Variants of an antibody Fv against a ParE-like toxin domain

A lone tryptophan, set in a helix among acidic side chains, was the most distinctive residue of the site. It belonged to the target, a ParE-like toxin domain-containing protein from Poribacteria bacterium.

Target sequence: MEHIPDEDFWEFAEKLPRKIQKRIPQKFELLRRHPRHPSLNFKKVGPRLWSIRITKGYRALALEKDDTFVWNWVGKHDEYMRRIP

Starting Fv: VH: EVQLVQSGAEVKKPGESLKISCKGSGYTSIYYPIAWVRQMPGKGLEWMGMIGLKKGRKRYSPSFQGQVTISADKSITTAYLQWSSLKASDTAMYYCARVNKVFRYLLDYWGQGTLVTVSS VL: DIVMTQTPLSSPVTLGQPASISCRSSQSLSDPDVWTFLSWLQQRPGQPPRLLIYKASDRYSGVPDRFSGSGAGTDFTLKISRVEAEDVGVYYCMQNDVFPLTFGGGTKVEIK

Here is the predicted structure of the unmutated complex.
Amino acid sequence: MEHIPDEDFWEFAEKLPRKIQKRIPQKFELLRRHPRHPSLNFKKVGPRLWSIRITKGYRALALEKDDTFVWNWVGKHDEYMRRIP
Amino acid sequence: EVQLVQSGAEVKKPGESLKISCKGSGYTSIYYPIAWVRQMPGKGLEWMGMIGLKKGRKRYSPSFQGQVTISADKSITTAYLQWSSLKASDTAMYYCARVNKVFRYLLDYWGQGTLVTVSS
Amino acid sequence: DIVMTQTPLSSPVTLGQPASISCRSSQSLSDPDVWTFLSWLQQRPGQPPRLLIYKASDRYSGVPDRFSGSGAGTDFTLKISRVEAEDVGVYYCMQNDVFPLTFGGGTKVEIK
Repeated sequence: MEHIPDEDFWEFAEKLPRKIQKRIPQKFELLRRHPRHPSLNFKKVGPRLWSIRITKGYRALALEKDDTFVWNWVGKHDEYMRRIP
Repeated sequence: EVQLVQSGAEVKKPGESLKISCKGSGYTSIYYPIAWVRQMPGKGLEWMGMIGLKKGRKRYSPSFQGQVTISADKSITTAYLQWSSLKASDTAMYYCARVNKVFRYLLDYWGQGTLVTVSS
Repeated sequence: DIVMTQTPLSSPVTLGQPASISCRSSQSLSDPDVWTFLSWLQQRPGQPPRLLIYKASDRYSGVPDRFSGSGAGTDFTLKISRVEAEDVGVYYCMQNDVFPLTFGGGTKVEIK
């Protein structure tokens, strides 16, 4: 399974605090190597919709397409709660 | 295999326009920006800017802002670097490189280069 | 802009002997919670640049293990343990954290 952040993901990411932006590469490396690592909390949260934890207050979302997860959003937990069913 | 193939060498006169290209293959191009890098004869490398292929969002080095235009056509997975009026000082090798944002702004694959010669 | 300073400008080396290239940045490239945003490129004569090292110390795919990177903060080193003829070229350090992205001035490795 591949994990690919798209252009929309990076647009959302660049609006976040620099500290959070710098955590994103680390989380994607961990996701690629150890997708079941507890710190990721990688889980399905809706039809073809998956999430990971970036930090306590920040989450990312992906759509599952074939054998690929396309990560198209990252942001604050409050907005995350509004985007999941 | 990831490949970046650039358009061929150019010999131009001052004042002429030019558009050179960089076509990516072997990966999903809309997920990776393309950067342009200049290397003047006998000199080092200079980052000129980059563009995302999905939405065409651009970023320029301050040294190149207003001097060149970076653009893209996602339908043919191609990025462009363009001058409206070339100067002799634009004589250089121009490289494109793929930006891997998972590693921040890592330039992980490079094109073969396009030599641009501008002389009277 | 982050200024990247490489030394030496030229490194003539006897075949089979080690080479060492230094790079200094004007501000820290290391994040204590992530990694170091420093990469090394090789440019052989007449060829485009090629990624050798990222995260200051990680070899990119296909890079021989005679290449090693080290350093943190503002001081970085690329070492070639045993220089081969194919290692002739110019080596650049590069920071990939802050726009504009910036390169060192290059170090020419040549066989003496």

All structures and outcomes here were computed with a structural model, and none was verified by measurement. Numbering runs sequentially along each chain and follows no antibody scheme. Binder residues carry VH or VL, and all others are the target's.

1. The mutant VH K55F replaced a lysine that lay against Glu7 and Glu11, made a backbone hydrogen bond to Glu7 and formed salt bridges with Asp8 and Glu11. Predicted binding was weaker than for the starting design. The complex could not be modelled reliably, but a phenyl ring has no charge to offer these carboxylates, which probably mattered.

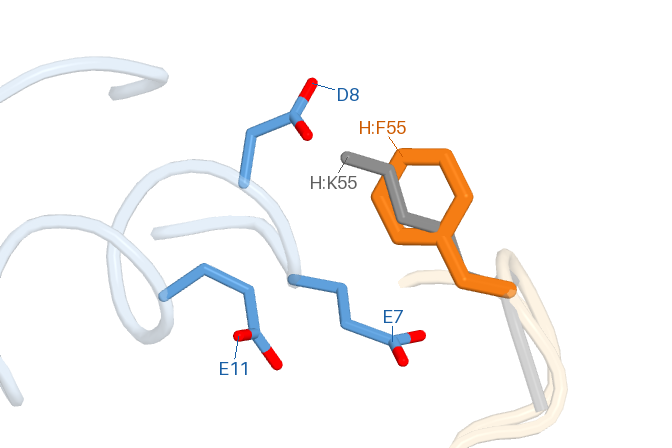
VH K55F near Glu7, Asp8 and Glu11, with the old side chain gray, the new one orange and target residues blue. Each close-up shows one of several predicted models, with close polar atoms joined by dashes; the discussion ignores those that don't recur across predictions.

2. VH L53N/G56V/R104S changed two CDR-H2 residues that only grazed Glu7, plus an arginine close to the like-charged Arg18. Computed binding went down sharply. No dependable placement of the Fv emerged, and the loss could not be assigned to any one swap.

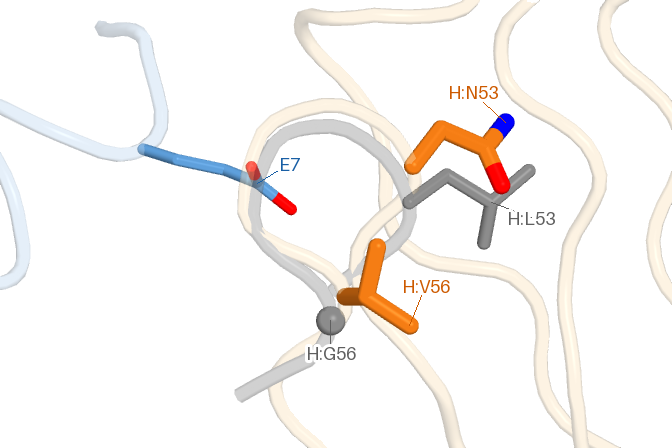
The VH L53N and G56V swaps beside target Glu7.

3. In VH Y31M/V102E/R104Q, the old tyrosine had rested on Ile4, Asp6 and Val70, the valine on Pro5, and the arginine near Arg18. Predicted affinity was about the same, so the starting design stayed. VH Met31 kept only Ile4, VH Glu102 touched Pro5 and Trp10 and paired with Arg32, and VH Gln104 brushed Arg18. The new salt bridge may have offset the lost packing.

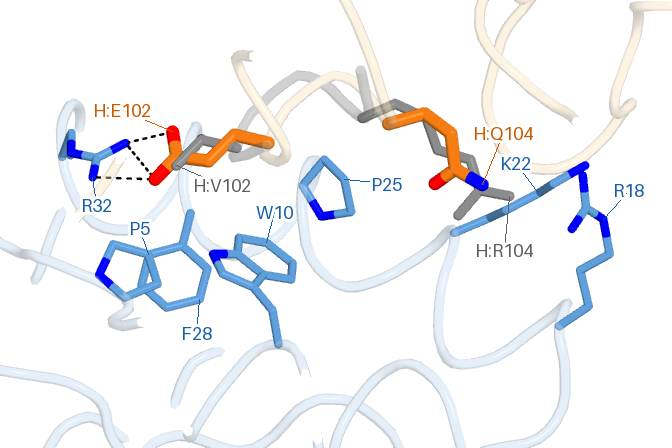
VH V102E and R104Q among target Pro5, Trp10, Arg18, Arg32 and nearby residues.

4. VH F103V shrank a CDR-H3 residue that had no consistent contact with the target. Computed binding hardly moved, and the swap was not kept. The valine found no partner either, although neighbouring VH Val102 now reached Phe28. The ring seemed to contribute little to the interface.

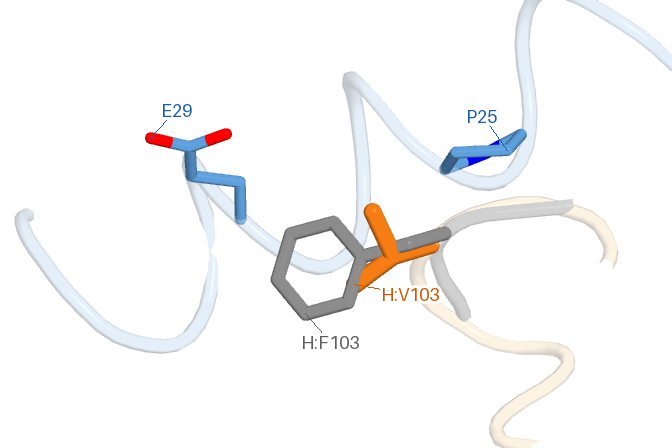
VH F103V shown with target Pro25 and Glu29.

5. VH K55Y returned to the lysine that engaged Glu7, Asp8 and Glu11. Predicted affinity decreased. As with phenylalanine, the geometry of the complex was uncertain. Adding a hydroxyl to the ring apparently did not make up for the missing positive charge.

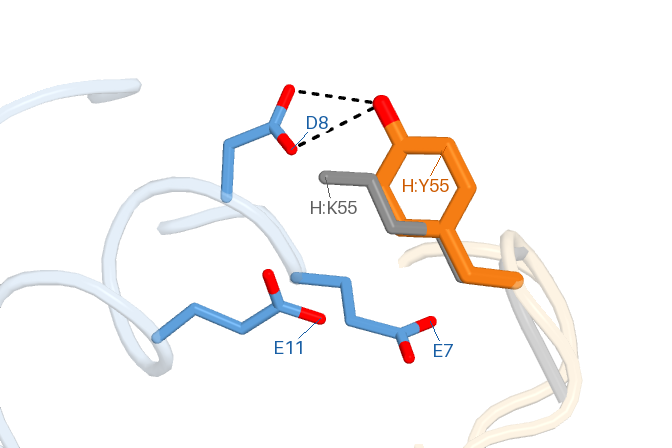
VH K55Y beside target Glu7, Asp8 and Glu11.

6. VH K101R exchanged a CDR-H3 lysine that leaned on Trp10. Predicted binding was stronger, and this mutant became the best design so far. The arginine kept the tryptophan contact and added a salt bridge to Glu14. Its longer reach and broad guanidinium group probably let it serve both residues at once.

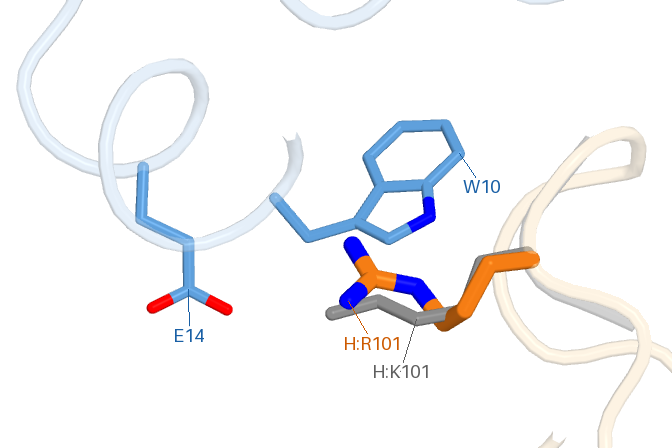
VH K101R with target Trp10 and Glu14.

7. VH R57D reversed the charge of an arginine that, in the best design so far, made a backbone hydrogen bond to Glu7, lay on Glu11 and paired with Glu14. Computed binding went down. The aspartate sat close to Glu7 and Glu11, so attraction had likely turned into repulsion.

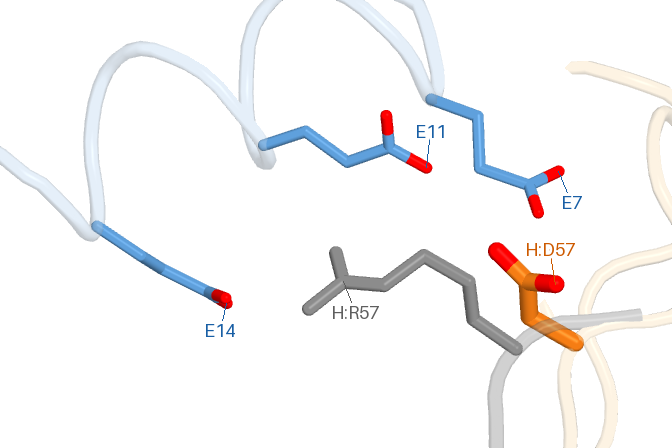
VH R57D facing target Glu7, Glu11 and Glu14.

8. VH K55D put an acid in place of the lysine held by Glu7, Asp8 and Glu11. The result was weaker predicted binding. VH Asp55 scarcely reached Glu7, the Fv shifted, and VH Lys54 lost its hold on Glu7 and Asp8. New contacts from VH Thr28 to Ile4 and VH Arg101 to Glu7 evidently did not compensate. All three swaps at this position pointed to a need for positive charge.

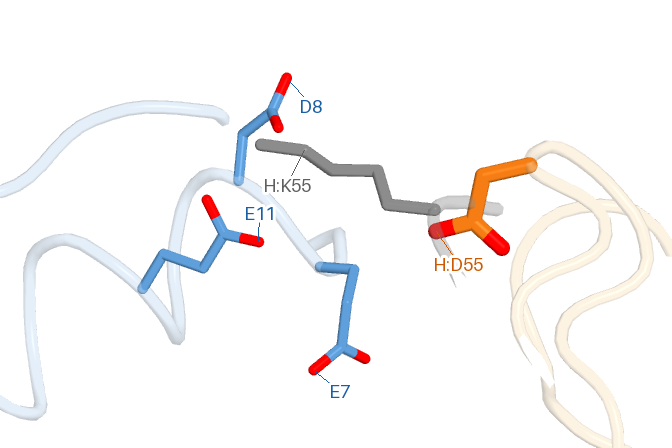
VH K55D next to target Glu7, Asp8 and Glu11.

9. VH R57H substituted histidine for the arginine spanning Glu7, Glu11 and Glu14. Predicted affinity decreased. The histidine hydrogen-bonded to Glu11 but made no salt bridge with Glu14, probably because it is shorter and mostly neutral. Farther away, VL Trp35 came off Glu29 and VL Asp97 lost its salt bridge to Lys22.

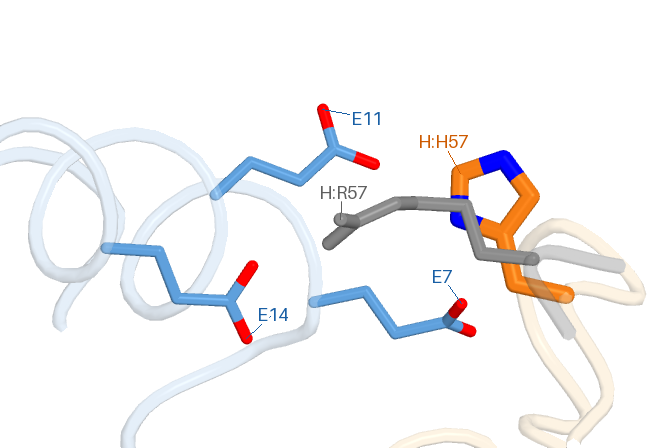
VH R57H with target Glu7, Glu11 and Glu14.

10. VL D31E lengthened a CDR-L1 aspartate that had paired with Lys22 in the starting design but had no stable contact in the best design so far. Computed binding went up markedly, and the swap was carried forward with VH K101R. The glutamate lay against Lys22 and formed a salt bridge with it, suggesting that one extra methylene brought the charge comfortably within range. VH Arg104 also left the vicinity of Arg18 and settled on Pro25, while VL Trp35 gained a backbone hydrogen bond to Gln26. The salt bridge from VL Lys55 to Glu29 was lost.

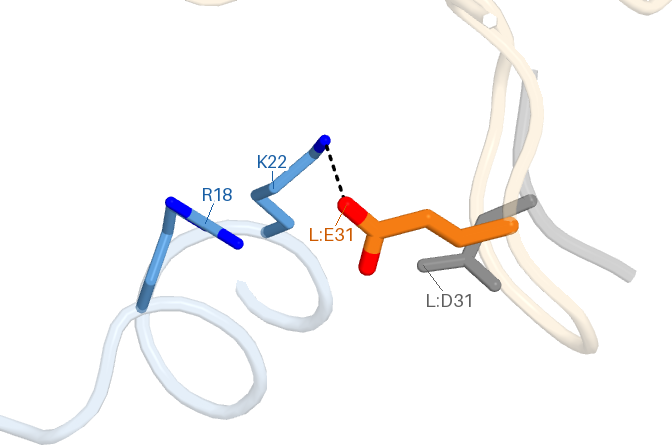
VL D31E near target Arg18 and Lys22.

11. This mutant combined VH R104W with VL V34G/W35Y. The arginine had touched Pro25, the valine Lys22 and Arg23, and the tryptophan Pro25, Gln26 and Glu29. Predicted binding was much weaker. VH Trp104 reached Trp10, Gln21 and Pro25, but VL Gly34 held nothing, VL Tyr35 kept only its packing on Pro25 and Gln26, and the backbone hydrogen bonds to Gln26 disappeared. New salt bridges to Arg23 and Glu29 did not rescue it. Glycine may have loosened CDR-L1, though that swap was never tested alone.

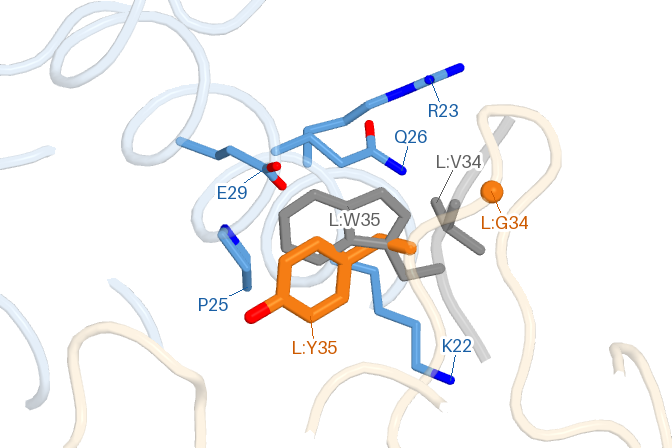
VL V34G and W35Y along target Lys22, Arg23, Pro25, Gln26 and Glu29.

12. VH G52Y came with VL P32G/D97A. The glycine and proline had been in marginal contact with Glu7 and Lys19 respectively, whereas the aspartate lay against Lys22 in a salt bridge. Computed binding went down. VH Tyr52 pressed on Glu7, but neither new VL residue held the target. VL Glu31 also lost its salt bridge to Lys22, VL Asp33 its hydrogen bond to Gln26 and VH Arg104 its contact with Pro25. Stripping Lys22 of its acidic partners was a plausible cause, although the swaps could not be separated.

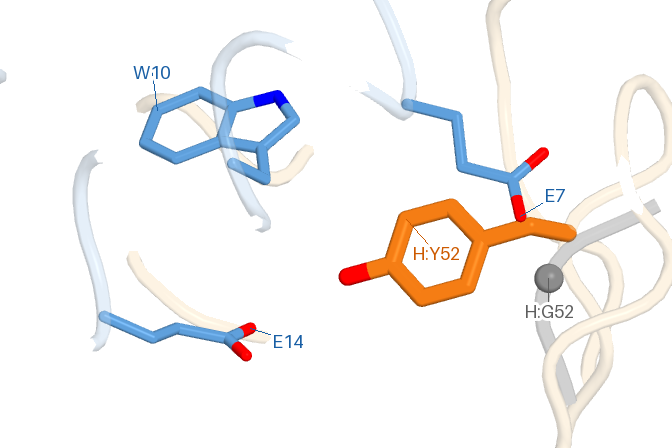
VH G52Y beside target Glu7, Trp10 and Glu14.

13. VH T28N and VL V98Q/F99L together altered three residues without lasting target contacts. Predicted affinity increased, and all three swaps entered the best design so far. Of the new side chains, only VL Gln98 approached the target, skimming Arg18. Elsewhere, VH Arg104 gained a hydrogen bond to Gln21 and packing against Lys22. The benefit may have been indirect, and the contacts did not show which swap produced it.

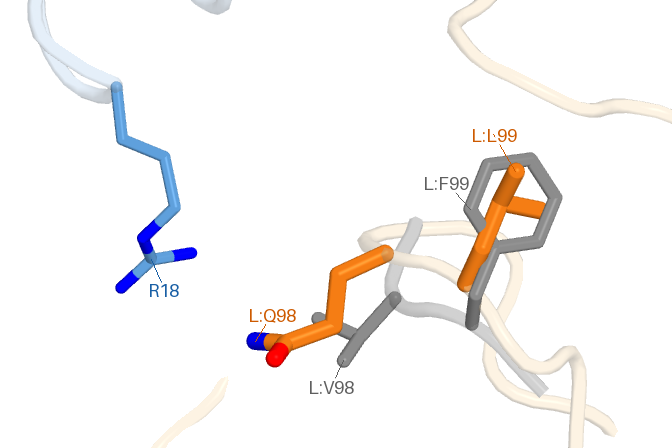
VL V98Q and F99L near target Arg18.

14. VL F37N removed a ring that sat against Lys22 and Pro25. Predicted binding became weaker. The asparagine made no persistent contact, and VH Arg104 slipped off Lys22. A small polar amide probably could not cover the proline ring and the lysine's hydrocarbon stem as phenylalanine had.

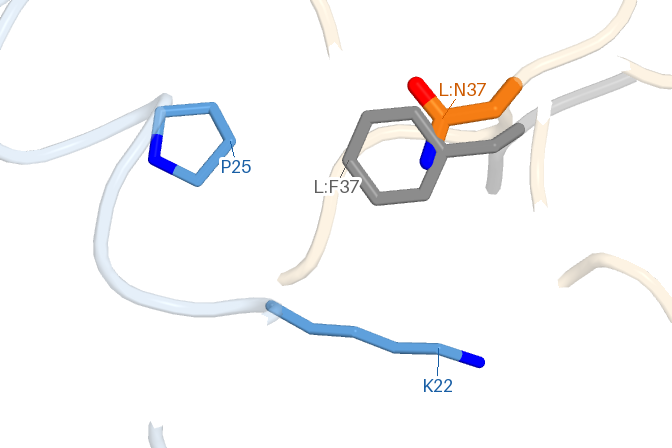
VL F37N with target Lys22 and Pro25.

15. VH R101L/Y105G was joined by VL W35Q. The arginine had engaged Trp10 and Glu14, the tyrosine had just reached Glu14, and the tryptophan had covered Pro25, Gln26 and Glu29. Predicted affinity decreased. VH Leu101 kept Trp10 without the Glu14 salt bridge, and VH Gly105 had no steady partner. VL Gln35 touched Gln26 and hydrogen-bonded to Glu29 but left Pro25. Lost charge pairing and lost aromatic packing may both have contributed.

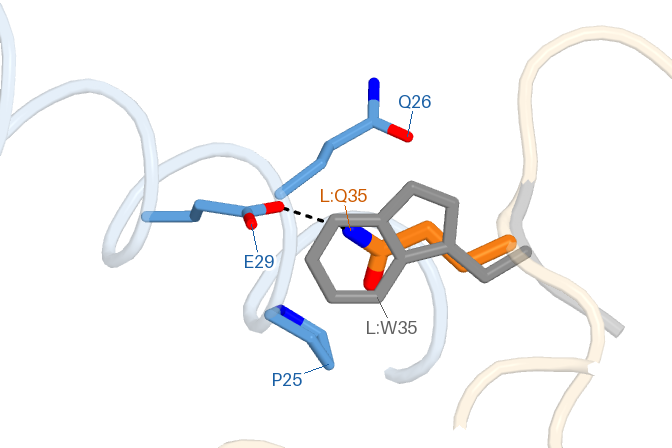
VL W35Q facing target Pro25, Gln26 and Glu29.

16. VH R57K placed lysine where arginine met Glu7, Glu11 and Glu14. Computed binding stayed about level, and arginine was retained. The lysine lacked the backbone hydrogen bond to Glu7 but still lay on Glu11 and paired with Glu14. Set beside the aspartate and histidine mutants, this suggested that a positive charge reaching Glu14 was the main requirement.

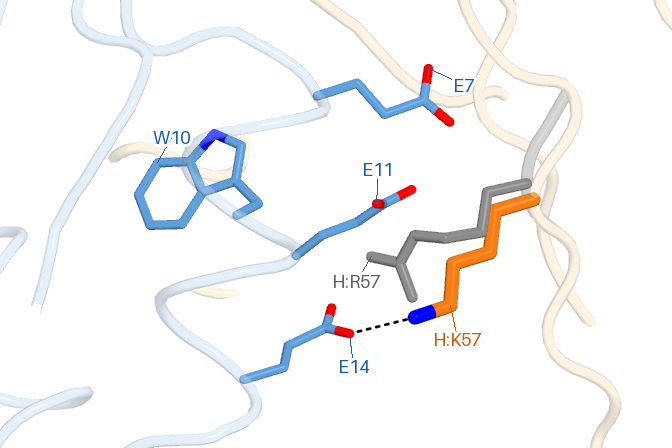
VH R57K among target Glu7, Trp10, Glu11 and Glu14.

17. VL W35Y, now alone, replaced the tryptophan lying across Pro25, Gln26 and Glu29. Predicted affinity was essentially unchanged, so tryptophan stayed. The tyrosine covered Pro25 and Gln26 and hydrogen-bonded to Glu29. VL Lys55 regained Glu29, while VL Asp97 lost a salt bridge to Arg18. Either ring seemed adequate, implying that the large loss in mutant 11 involved its other swaps.

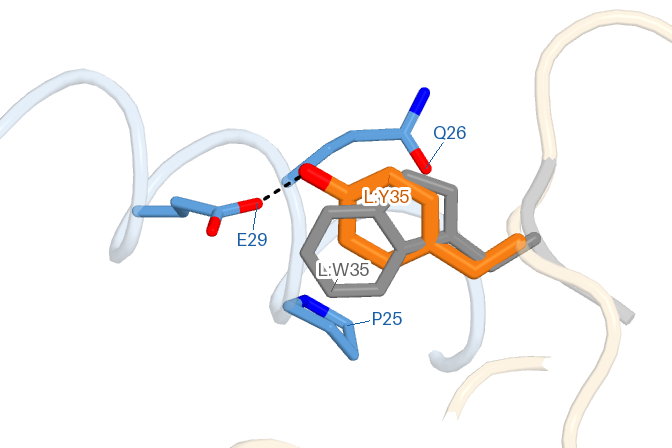
VL W35Y against target Pro25, Gln26 and Glu29.

18. VH Y105F took the hydroxyl from a tyrosine in glancing contact with Glu14. There was no clear change in predicted binding, and the swap was left out. The phenylalanine made no regular target contact, so the hydroxyl had probably added little.

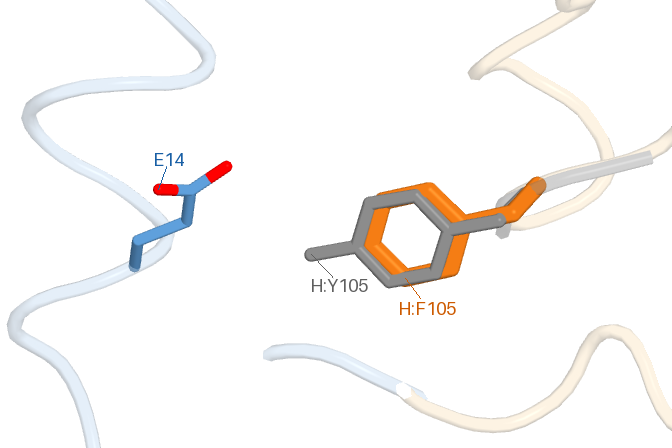
VH Y105F near target Glu14.

The best design overall was mutant 13, which carried VH T28N/K101R and VL D31E/V98Q/F99L. Its predicted binding was much stronger than that of the starting Fv, and its interface was modelled with confidence.

Final Fv: VH: EVQLVQSGAEVKKPGESLKISCKGSGYNSIYYPIAWVRQMPGKGLEWMGMIGLKKGRKRYSPSFQGQVTISADKSITTAYLQWSSLKASDTAMYYCARVNRVFRYLLDYWGQGTLVTVSS VL: DIVMTQTPLSSPVTLGQPASISCRSSQSLSEPDVWTFLSWLQQRPGQPPRLLIYKASDRYSGVPDRFSGSGAGTDFTLKISRVEAEDVGVYYCMQNDQLPLTFGGGTKVEIK

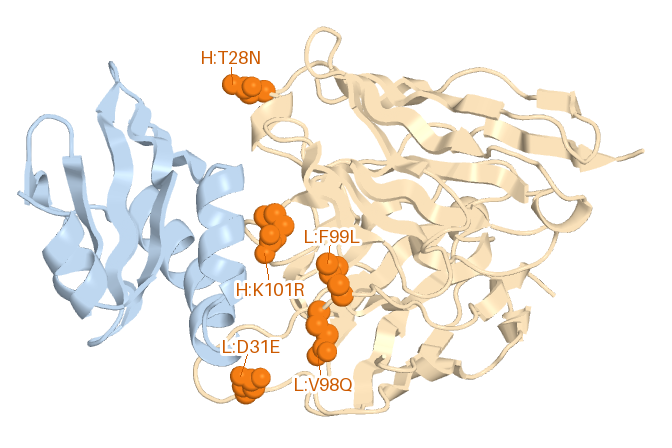
The whole final complex, with the target pale blue, the binder pale orange and side chains that differ from the start as orange spheres.

Against this target, the predictions favored a binder matched to two oppositely charged patches. The acidic stretch of Asp6, Glu7, Asp8, Glu11 and Glu14 was met by VH Lys54, VH Lys55, VH Arg57, VH Arg59 and VH Arg101. Lysine did better than the aromatic and acidic alternatives at VH 55, and either long basic side chain served at VH 57. Arginine was preferred at VH 101, where it touched both Trp10 and Glu14. The basic patch of Arg18 and Lys22 called for acids, with the longer glutamate at VL 31 working alongside VL Asp97.

Next to those charges, the surface from Lys22 to Glu29 favored nonpolar cover, supplied by VL Val34, VL Phe37 and either tryptophan or tyrosine at VL 35. VH 103 and VH 105 tolerated the swaps tried singly there. The predictions argued against removing or reversing positive charge in CDR-H2 and against a small polar residue at VL 37. With less certainty, since the swaps came in groups, they also disfavored leaving Lys22 unpaired and putting glycine into CDR-L1.